# Sequential Replacements in a Nanobody Against a Bacterial VOC Domain-Containing Protein

The target is a VOC domain-containing protein from Bacteria.

Target sequence, numbered sequentially from its first residue: MSLIIFSQVALTCQDQAATERFYTKNFGFKRARVALLPDGSQIVFIKMGDSAFYFELFQAQEESPIPAAVKDGYSFPSVRHLAFKVDNVDAKLAEMGEDAKITLGPVNFDDYIPGWRTVWLADPDGRIVEISQGFTDQENPPPLNKQ

Starting nanobody, numbered in the same way: EVQLVESGGGLVQAGDSLRLSCTASGRDLDFAAMAWFRQAPGKEREFVSVILLGLRMGDYADSVRGRFSISADSAKNTVYLQMNSLKPEDTAVYYCAVIEEGKGGVVRNPEGYDHWGQGTQVTVSS

Modelled complex:
């Protein structure tokens, strides 16, 4: 069986440096590679800690054709949000300071998972980033309901 | 221009149930959250419950968790609060509130809410 790991998400950025600073400062990413292209542009790879996960940062060549996301993300088919698990949401928000641009929450979901707490933030390009604590798997997930 | 109208309040006995409704009307009825707050005489307005409309998930104050249930009907722009096992300490004016879409906010704080209803009285006798 071949090894499969979740390796990277590519982000198109208005400002690659601003995006790199945001994720490096707040989420433990570090610059891992800069691919210089023949036209003088670049693709920036930032790696999360000692994991095998990267963001690939591309420079935007045009403005977004859709409105900025709000709340916890778009309600139409898309990537709704990306999420980071933390030990303590409130401590992480305090650590981020002015970088924490809250779009929804914080909210407790104790009725679903005791101790589950979540907040959604905007990154420099308005992408929705969740930070949460206390998520756990169900031991025996039920079948999906019919709609 | 958003107007919120609560209904369903009344006088009940301890252990009884009530169902509150709040209907929004006006323009631009896209909300991030709809919530219930309550205010007893001589006390500050306190958080009761919120539903996050994008997620369709709810949050509750500890004092009501397990007894109250929030739900929404987006087609009717209505939020409901099912209140079970009512206690005399649940006596209060219950207010509906909303956060507009596109605005950030701390959903448990009254200051995060953009529009408020006039309230409906719930009285629970022992």
């Amino acid at each position: 069986m071949s090894l499969i790991i979740f390796s990277q998400v590519a982000l198109t950025c208005q400002d690659q440096a601003a995006t790199e600073r945001f994720y490096t400062k707040n989420f433990g990413f570090k610059r891992a590679r800069v691919a210089l292209l023949p036209d003088g542009s670049q693709i920036v790879f930032i790696k999360m800690g000692d994991s095998a996960f990267y963001f690939e940062l591309f420079q935007a060549q045009e403005e977004s054709p859709i409105p900025a996301a709000v709340k916890d993300g778009y309600s139409f088919p898309s990537v709704r949000h990306l999420a980071f698990k933390v030990d303590n949401v409130d401590a992480k928000l305090a650590e981020m300071g002015e970088d924490a641009k809250i779009t929804l929450g914080p909210v407790n979901f104790d009725d679903y998972i005791p101790g589950w707490r979540t907040v959604w933030l905007a990154d420099p390009d308005g992408r929705i980033v969740e930070i949460s604590q206390g998520f756990t798997d169900q031991e025996n997930p039920p079948p999906l309901n019919k709609q | 221009e958003v107007q919120l109208v609560e209904s369903g309040g009344g006088l009940v006995q301890a252990g009884d149930s009530l169902r509150l409704s709040c209907t929004a009307s006006g323009r631009d009825l896209d909300f991030a959250a709809m919530a219930w707050f309550r205010q007893a005489p001589g006390k500050e307005r306190e958080f009761v419950s919120v539903i996050l409309l994008g997620l369709r998930m709810g949050d509750y104050a500890d004092s009501v968790r397990g007894r109250f249930s929030i739900s929404a009907d987006s087609a009717k722009n209505t939020v409901y609060l099912q209140m079970n096992s009512l206690k005399p300490e649940d006596t209060a004016v219950y207010y509906c509130a909303v956060i507009e879409e596109g605005k950030g906010g701390v959903v448990r704080n009254p200051e995060g809410y953009d529009h408020w209803g006039q309230g409906t009285q719930v009285t629970v006798s022992s």

The structures and binding effects reported here were all computed; none was measured.

## 1. Candidate F31I

This candidate carried one replacement in CDR1, F31I, which exchanged an aromatic side chain for a smaller aliphatic one. In the starting nanobody, F31 sat at the margin of the interface, with only slight contact to target K71.

As a result of F31I, predicted affinity decreased sharply, and the parent sequence stayed as it was. The model no longer placed the binder reliably on the target, so no new contacts could be assigned to I31. The slight contact made by F31 does not explain so large a loss.

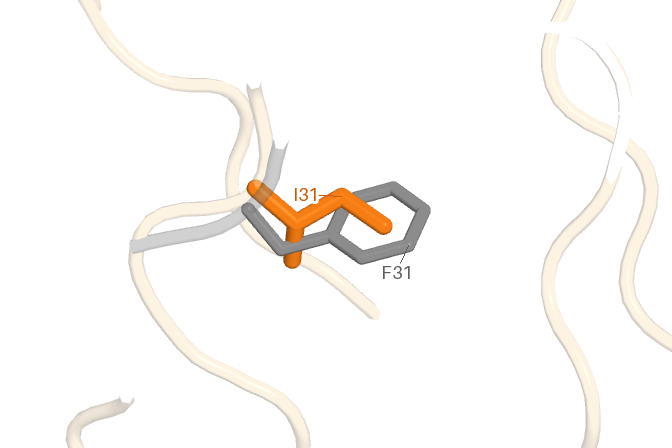
Close-up of F31I, with the old side chain in gray and the new one in orange; target residues would appear in blue, but none is close enough to be drawn. Dashes in these pictures mark polar contacts in a single prediction; a bond that most other predictions lack is treated as absent in the text.

## 2. Candidate A32I, V106I

Two replacements were made together, A32I in CDR1 and V106I in CDR3. Both enlarged an aliphatic side chain. In the parent sequence, A32 rested against target K71 and V106 against target P106.

Compared with the parent sequence, the pair was predicted to preserve affinity for the target, at roughly the same level. It was not carried forward. I32 kept the contact with K71, while I106 moved its contact to target I102, on a strand. The backbone of binder G105 gained a hydrogen bond with the backbone of target G105, but binder E101 lost its contact with K71. These gains and losses may have offset one another.

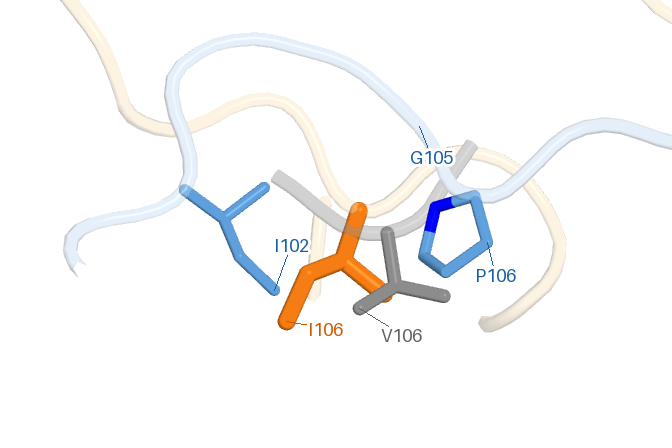
Close-up of V106I with target residues I102, G105 and P106.

## 3. Candidate L55M

L55M, in CDR2, replaced one hydrophobic side chain with another that is longer and more flexible. L55 had lain against target D72, in a loop, and W120, on a strand.

L55M was predicted to leave affinity for the target about as it was, and the parent sequence was retained. M55 touched the same two residues. Elsewhere, L52 lost its contact with target F109, and V106 lost its contact with P106. Similar size and hydrophobic character probably account for the near-neutral result.

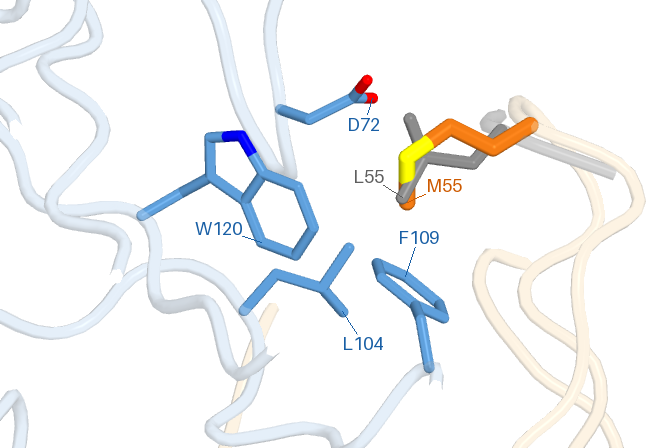
Close-up of L55M with target residues D72, L104, F109 and W120.

## 4. Candidate A32V, V107S

This candidate combined A32V in CDR1 with V107S in CDR3. The first enlarged the small side chain beside target K71. The second put a polar hydroxyl group in place of a hydrophobic side chain that had touched target G105 and V107.

With both replacements in place, the binder was predicted to bind the target far less readily, and neither was kept. No reliable placement was obtained, so the new contacts are unknown. Because the still larger I32 had been tolerated in candidate 2, the loss of hydrophobic character at position 107 is the likelier cause, though V107S was not tested alone.

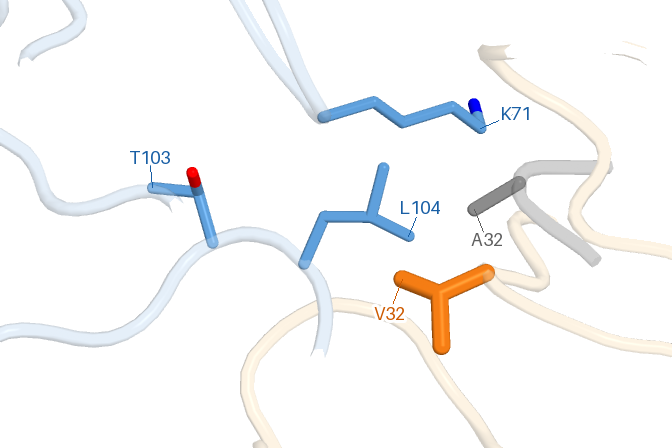
Close-up of A32V with target residues K71, T103 and L104.

## 5. Candidate G54L, G105A

Two glycines were replaced, G54 by leucine in CDR2 and G105 by alanine in CDR3. G54 had lain close to target K71, D72 and R80, and binder G105 close to target I102, L104 and G105, in each case with little contact.

The interaction made by the G54L, G105A variant was predicted to lose a great deal of strength against the parent sequence, which remained in use. The binder could not be placed with confidence. Added bulk where glycine had fitted closely is a plausible reason, but the two replacements cannot be separated.

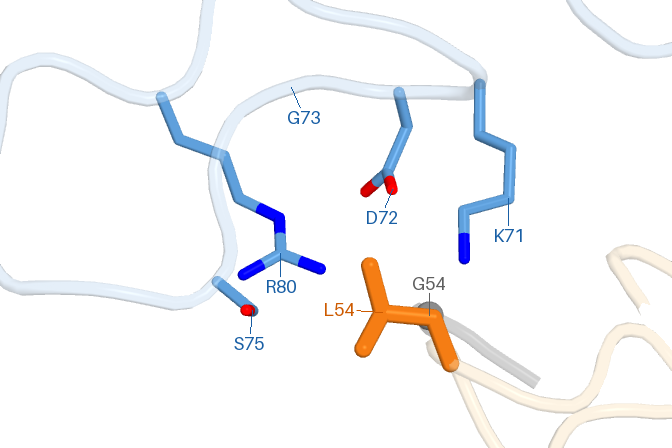
Close-up of G54L with target residues K71, D72, G73, S75 and R80.

## 6. Candidate L55M, M57S

L55M was tried again, now with M57S, also in CDR2. L55 touched target D72 and W120. M57 touched target F109, Y112 and W116, and its replacement by serine made the side chain smaller and more polar.

As a result of L55M and M57S, predicted affinity increased, and the candidate became the new parent sequence. The binder shifted on the target. M55 now reached D72, L104, F109 and W120, and S57 touched V107 and F109. R56 gained contact with Y112, the G58 backbone formed a hydrogen bond with the backbone of N108, and D59 exchanged its hydrogen bond to the N108 backbone for a salt bridge with R117. Contacts from A32 to K71 and from L52 to F109 were lost. Since L55M alone had been nearly neutral, the gain probably depended on M57S, either by itself or in combination.

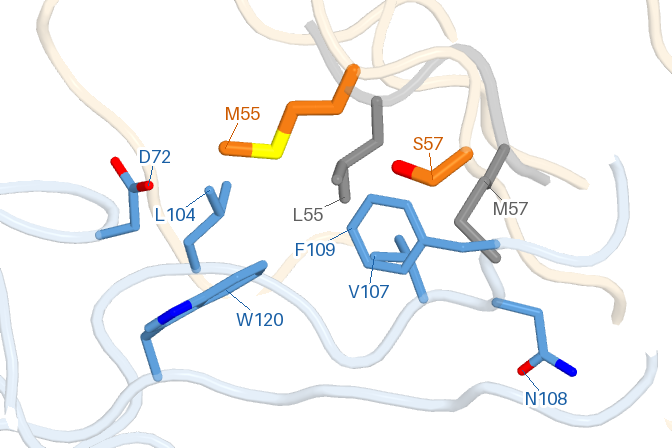
Close-up of L55M and M57S, with the old binder laid onto the new pose, and target residues D72, L104, V107, N108, F109 and W120.

## 7. Candidate S57G, G104N

S57G removed the remaining side chain at position 57 in CDR2, where serine had touched target V107 and F109. G104N added a polar side chain in CDR3, where glycine had only approached target K71, T103 and L104.

Compared with the parent sequence, S57G and G104N were predicted to enhance affinity for the target, and both were carried forward. G57 stayed near V107, N108 and F109 with little contact. N104 touched V70 and T103, and its side chain formed a hydrogen bond to the backbone of K71. M55 lost its contact with D72. The new polar contacts of N104 may explain the improvement, although the contribution of S57G was not isolated.

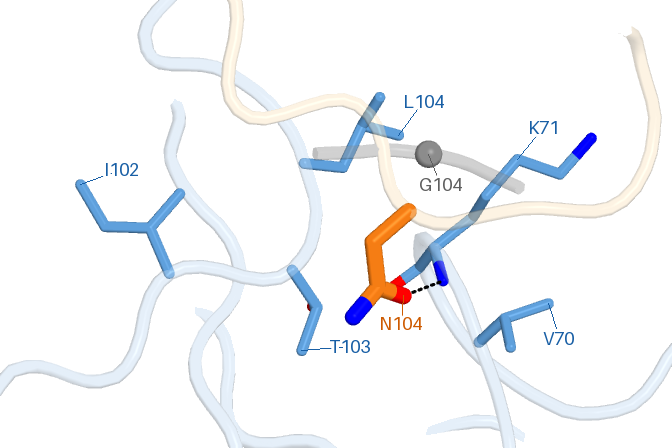
Close-up of G104N with target residues V70, K71, I102, T103 and L104.

## 8. Candidate M55R, R56G

Two neighboring CDR2 residues were changed. M55R replaced a hydrophobic side chain that touched target F109 with a positively charged one. R56G removed an arginine that touched, and was hydrogen-bonded to, target Y112.

M55R and R56G together were predicted to weaken affinity for the target, and the parent sequence was unchanged. R55 touched D72 and W120 and formed a salt bridge with D72, but it also lay near the like charge of target R80. G56 kept only slight contact, with F109. The new salt bridge apparently did not make up for the repulsion and the lost contacts.

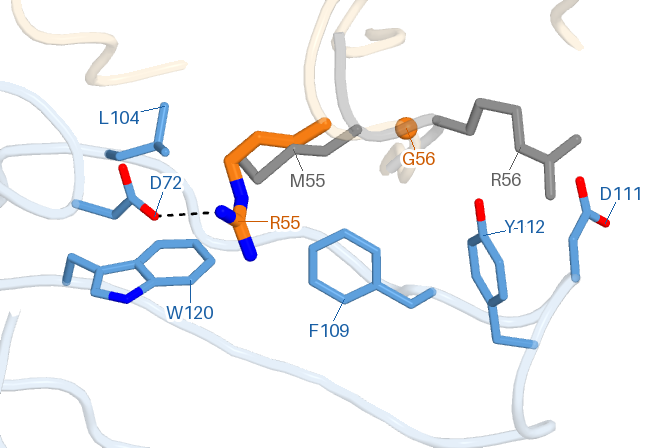
Close-up of M55R and R56G with target residues D72, L104, F109, D111, Y112 and W120.

## 9. Candidate G57V, N104A

G57V placed a branched hydrophobic side chain in CDR2, where glycine lay near target V107, N108 and F109. N104A, in CDR3, removed the side chain that touched V70 and T103 and was hydrogen-bonded to the K71 backbone.

With G57V and N104A, the binder was predicted to bind the target far less readily, and the parent sequence was kept. Its placement became unreliable. Added bulk at position 57 and the lost polar group at 104 could each have contributed.

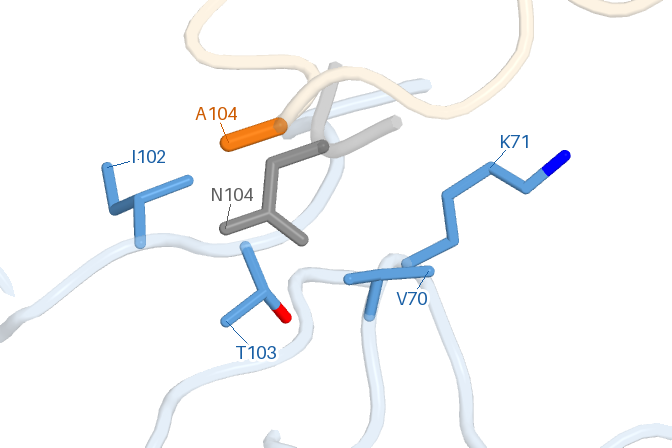
Close-up of N104A with target residues V70, K71, I102 and T103.

## 10. Candidate E101Y, V106I

Both replacements lay in CDR3. E101Y exchanged a negatively charged side chain, salt-bridged to target K71, for a neutral aromatic one. V106I enlarged a side chain that touched target I102.

The interaction made by the E101Y, V106I variant was predicted to lose strength against the parent sequence, which was retained. Y101 kept only slight contact with K71, while I106 still touched I102. Loss of the charge opposite K71 is the likelier reason, since the contact at position 106 was preserved.

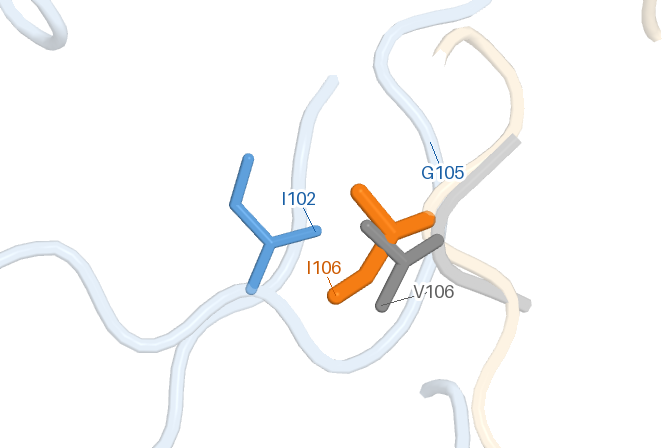
Close-up of V106I with target residues I102 and G105.

## 11. Candidate G58R

G58R added a long, positively charged side chain in CDR2. The parent glycine had contributed a hydrogen bond between its backbone and that of target N108.

As a result of G58R, predicted affinity increased, and the replacement entered the parent sequence. R58 kept the backbone hydrogen bond and added a salt bridge with target D111. The M55 backbone gained a hydrogen bond to Y112, while R56 lost its contact with that residue. Opposite charges at R58 and D111 probably favored the change.

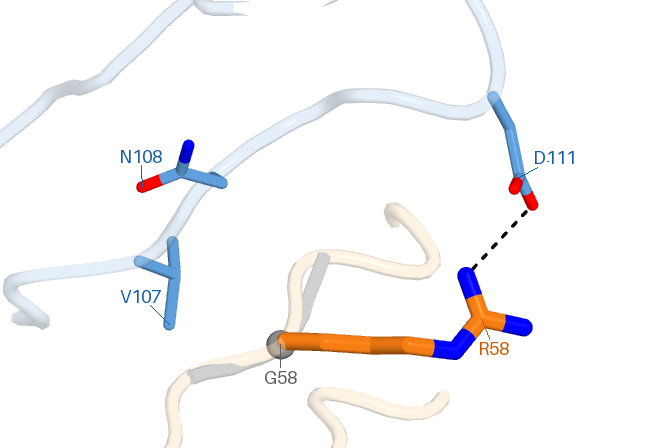
Close-up of G58R with target residues V107, N108 and D111.

## 12. Candidate G57R, N104Y

G57R introduced a large charged side chain in CDR2, near target V107, N108 and F109. N104Y put a bulky aromatic ring in CDR3, in place of the asparagine that touched V70 and T103 and was hydrogen-bonded to the K71 backbone.

Compared with the parent sequence, G57R and N104Y were predicted to reduce affinity for the target by a large margin, and neither was kept. No dependable placement emerged. Both side chains were larger than those they replaced, so crowding is a reasonable inference, but the effects remain unseparated.

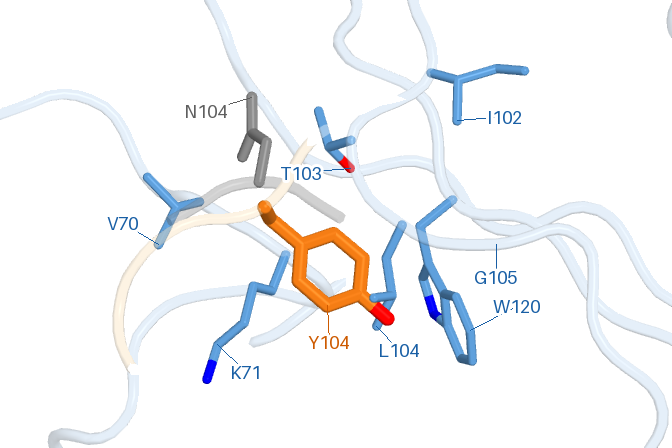
Close-up of N104Y, with the variant laid onto the earlier design's pose, and target residues V70, K71, I102, T103, L104, G105 and W120.

## 13. Candidate R56G, R58G

This candidate removed two arginine side chains from CDR2. R56 and R58 each formed a salt bridge with target D111, and the R58 backbone was also hydrogen-bonded to the backbone of N108.

R56G and R58G were predicted to weaken affinity for the target, and the parent sequence stood. G58 kept the backbone hydrogen bond, but both salt bridges were gone, and G56 had only slight contact with F109. M55 gained contact with D72 but lost F109 and its backbone hydrogen bond to Y112, and D59 lost contact with V107. The missing positive charges opposite D111 probably contributed.

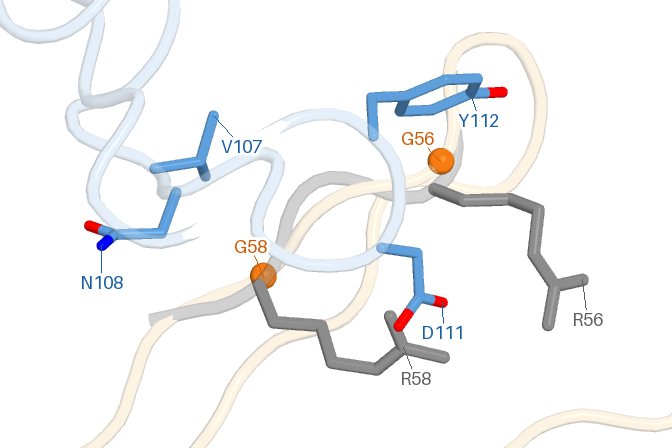
Close-up of R58G and R56G with target residues V107, N108, D111 and Y112.

## 14. Candidate D59W

D59W replaced an acidic CDR2 side chain with a large aromatic one. D59 had touched target V107 and formed a salt bridge with R117.

With D59W, the binder was predicted to bind the target far less readily, and the replacement was dropped. W59 touched P106, V107 and R117, and binder R65 and R108 no longer lay near the like charge of R117. Even so, the added contact did not compensate, probably because the negative charge opposite R117 had been lost.

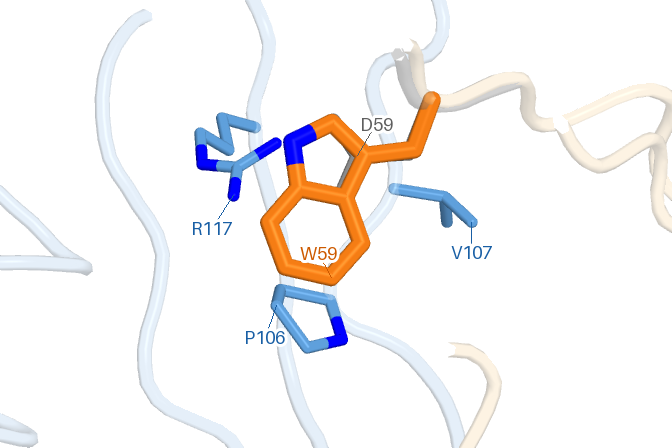
Close-up of D59W with target residues P106, V107 and R117.

## 15. Candidate K103R

K103R exchanged one positively charged CDR3 side chain for another. K103 had made only slight contact with target V70 and K71.

The interaction made by the K103R variant was predicted to keep roughly the strength of the parent sequence, which was not altered. R103 remained near K71, again with little contact. Conserved charge at a marginal position is consistent with this small effect.

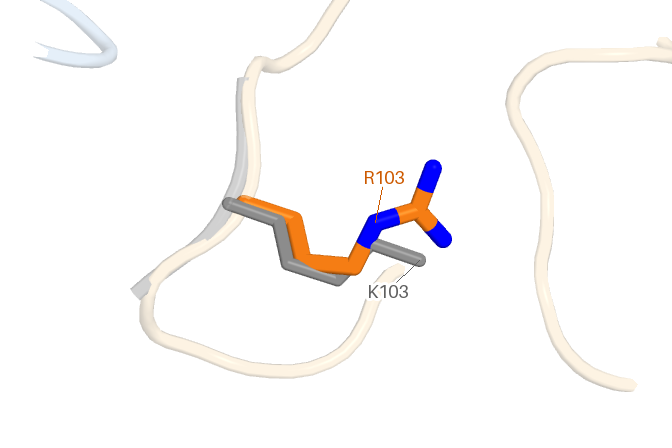
Close-up of K103R, with no target residue close enough to be drawn.

## 16. Candidate G57Y

G57Y placed a large aromatic side chain in CDR2, where the parent glycine lay near target V107, N108 and F109 with little contact.

As a result of G57Y, predicted affinity decreased sharply, and the parent sequence was left in place. The binder was no longer placed reliably. With no other replacement present, the loss belongs to G57Y itself, and its bulk is the likely reason.

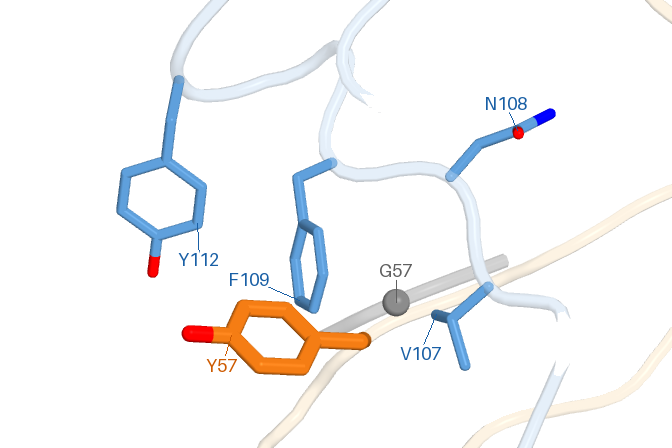
Close-up of G57Y with target residues V107, N108, F109 and Y112.

## Overall best sequence

The best design by prediction was candidate 11, which carried L55M, M57G, G58R and G104N relative to the start. Its predicted affinity was far better than that of the starting nanobody, and its interface was modelled with confidence.

Final nanobody sequence: EVQLVESGGGLVQAGDSLRLSCTASGRDLDFAAMAWFRQAPGKEREFVSVILLGMRGRDYADSVRGRFSISADSAKNTVYLQMNSLKPEDTAVYYCAVIEEGKNGVVRNPEGYDHWGQGTQVTVSS

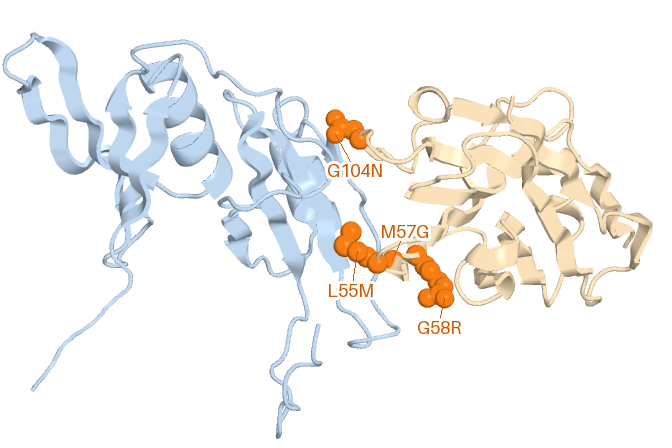
The whole final complex, with the target in pale blue, the binder in pale orange, and the side chains that differ from the start shown as orange spheres.

## What this target favors in a binder

The predictions favor a CDR2 that matches the target's charges. An acidic residue at position 59 suits target R117, and the large loss with D59W supports keeping it. Arginines at 56 and 58 suit D111. Adding R58 alone helped, whereas the value of R56 was tested only in combination.

Position 55 favors a flexible hydrophobic side chain. Leucine and methionine were nearly equivalent at the start, and arginine, tested together with R56G, fared worse. In the shifted pose, position 57 favors glycine. Tyrosine alone was very unfavorable there, and valine and arginine failed in company with changes at 104. L52, which touches L104 and V107, was never varied.

In CDR3, an acid at 101 suits K71, and asparagine at 104 suits the K71 backbone, though neither was tested in isolation. A hydrophobic residue is favored at 106, where valine and isoleucine made similar contacts, and probably at 107. Glycines 54 and 105 are best left alone until tested separately. In CDR1, F31 should be kept, although its contacts do not show why.

The predictions advise against bulk at position 57, loss of the acid at 59, and new positive charge near R80 or R117. Binder R65 and R108 already lie near R117, an unfavorable pairing of like charges that was not tested directly.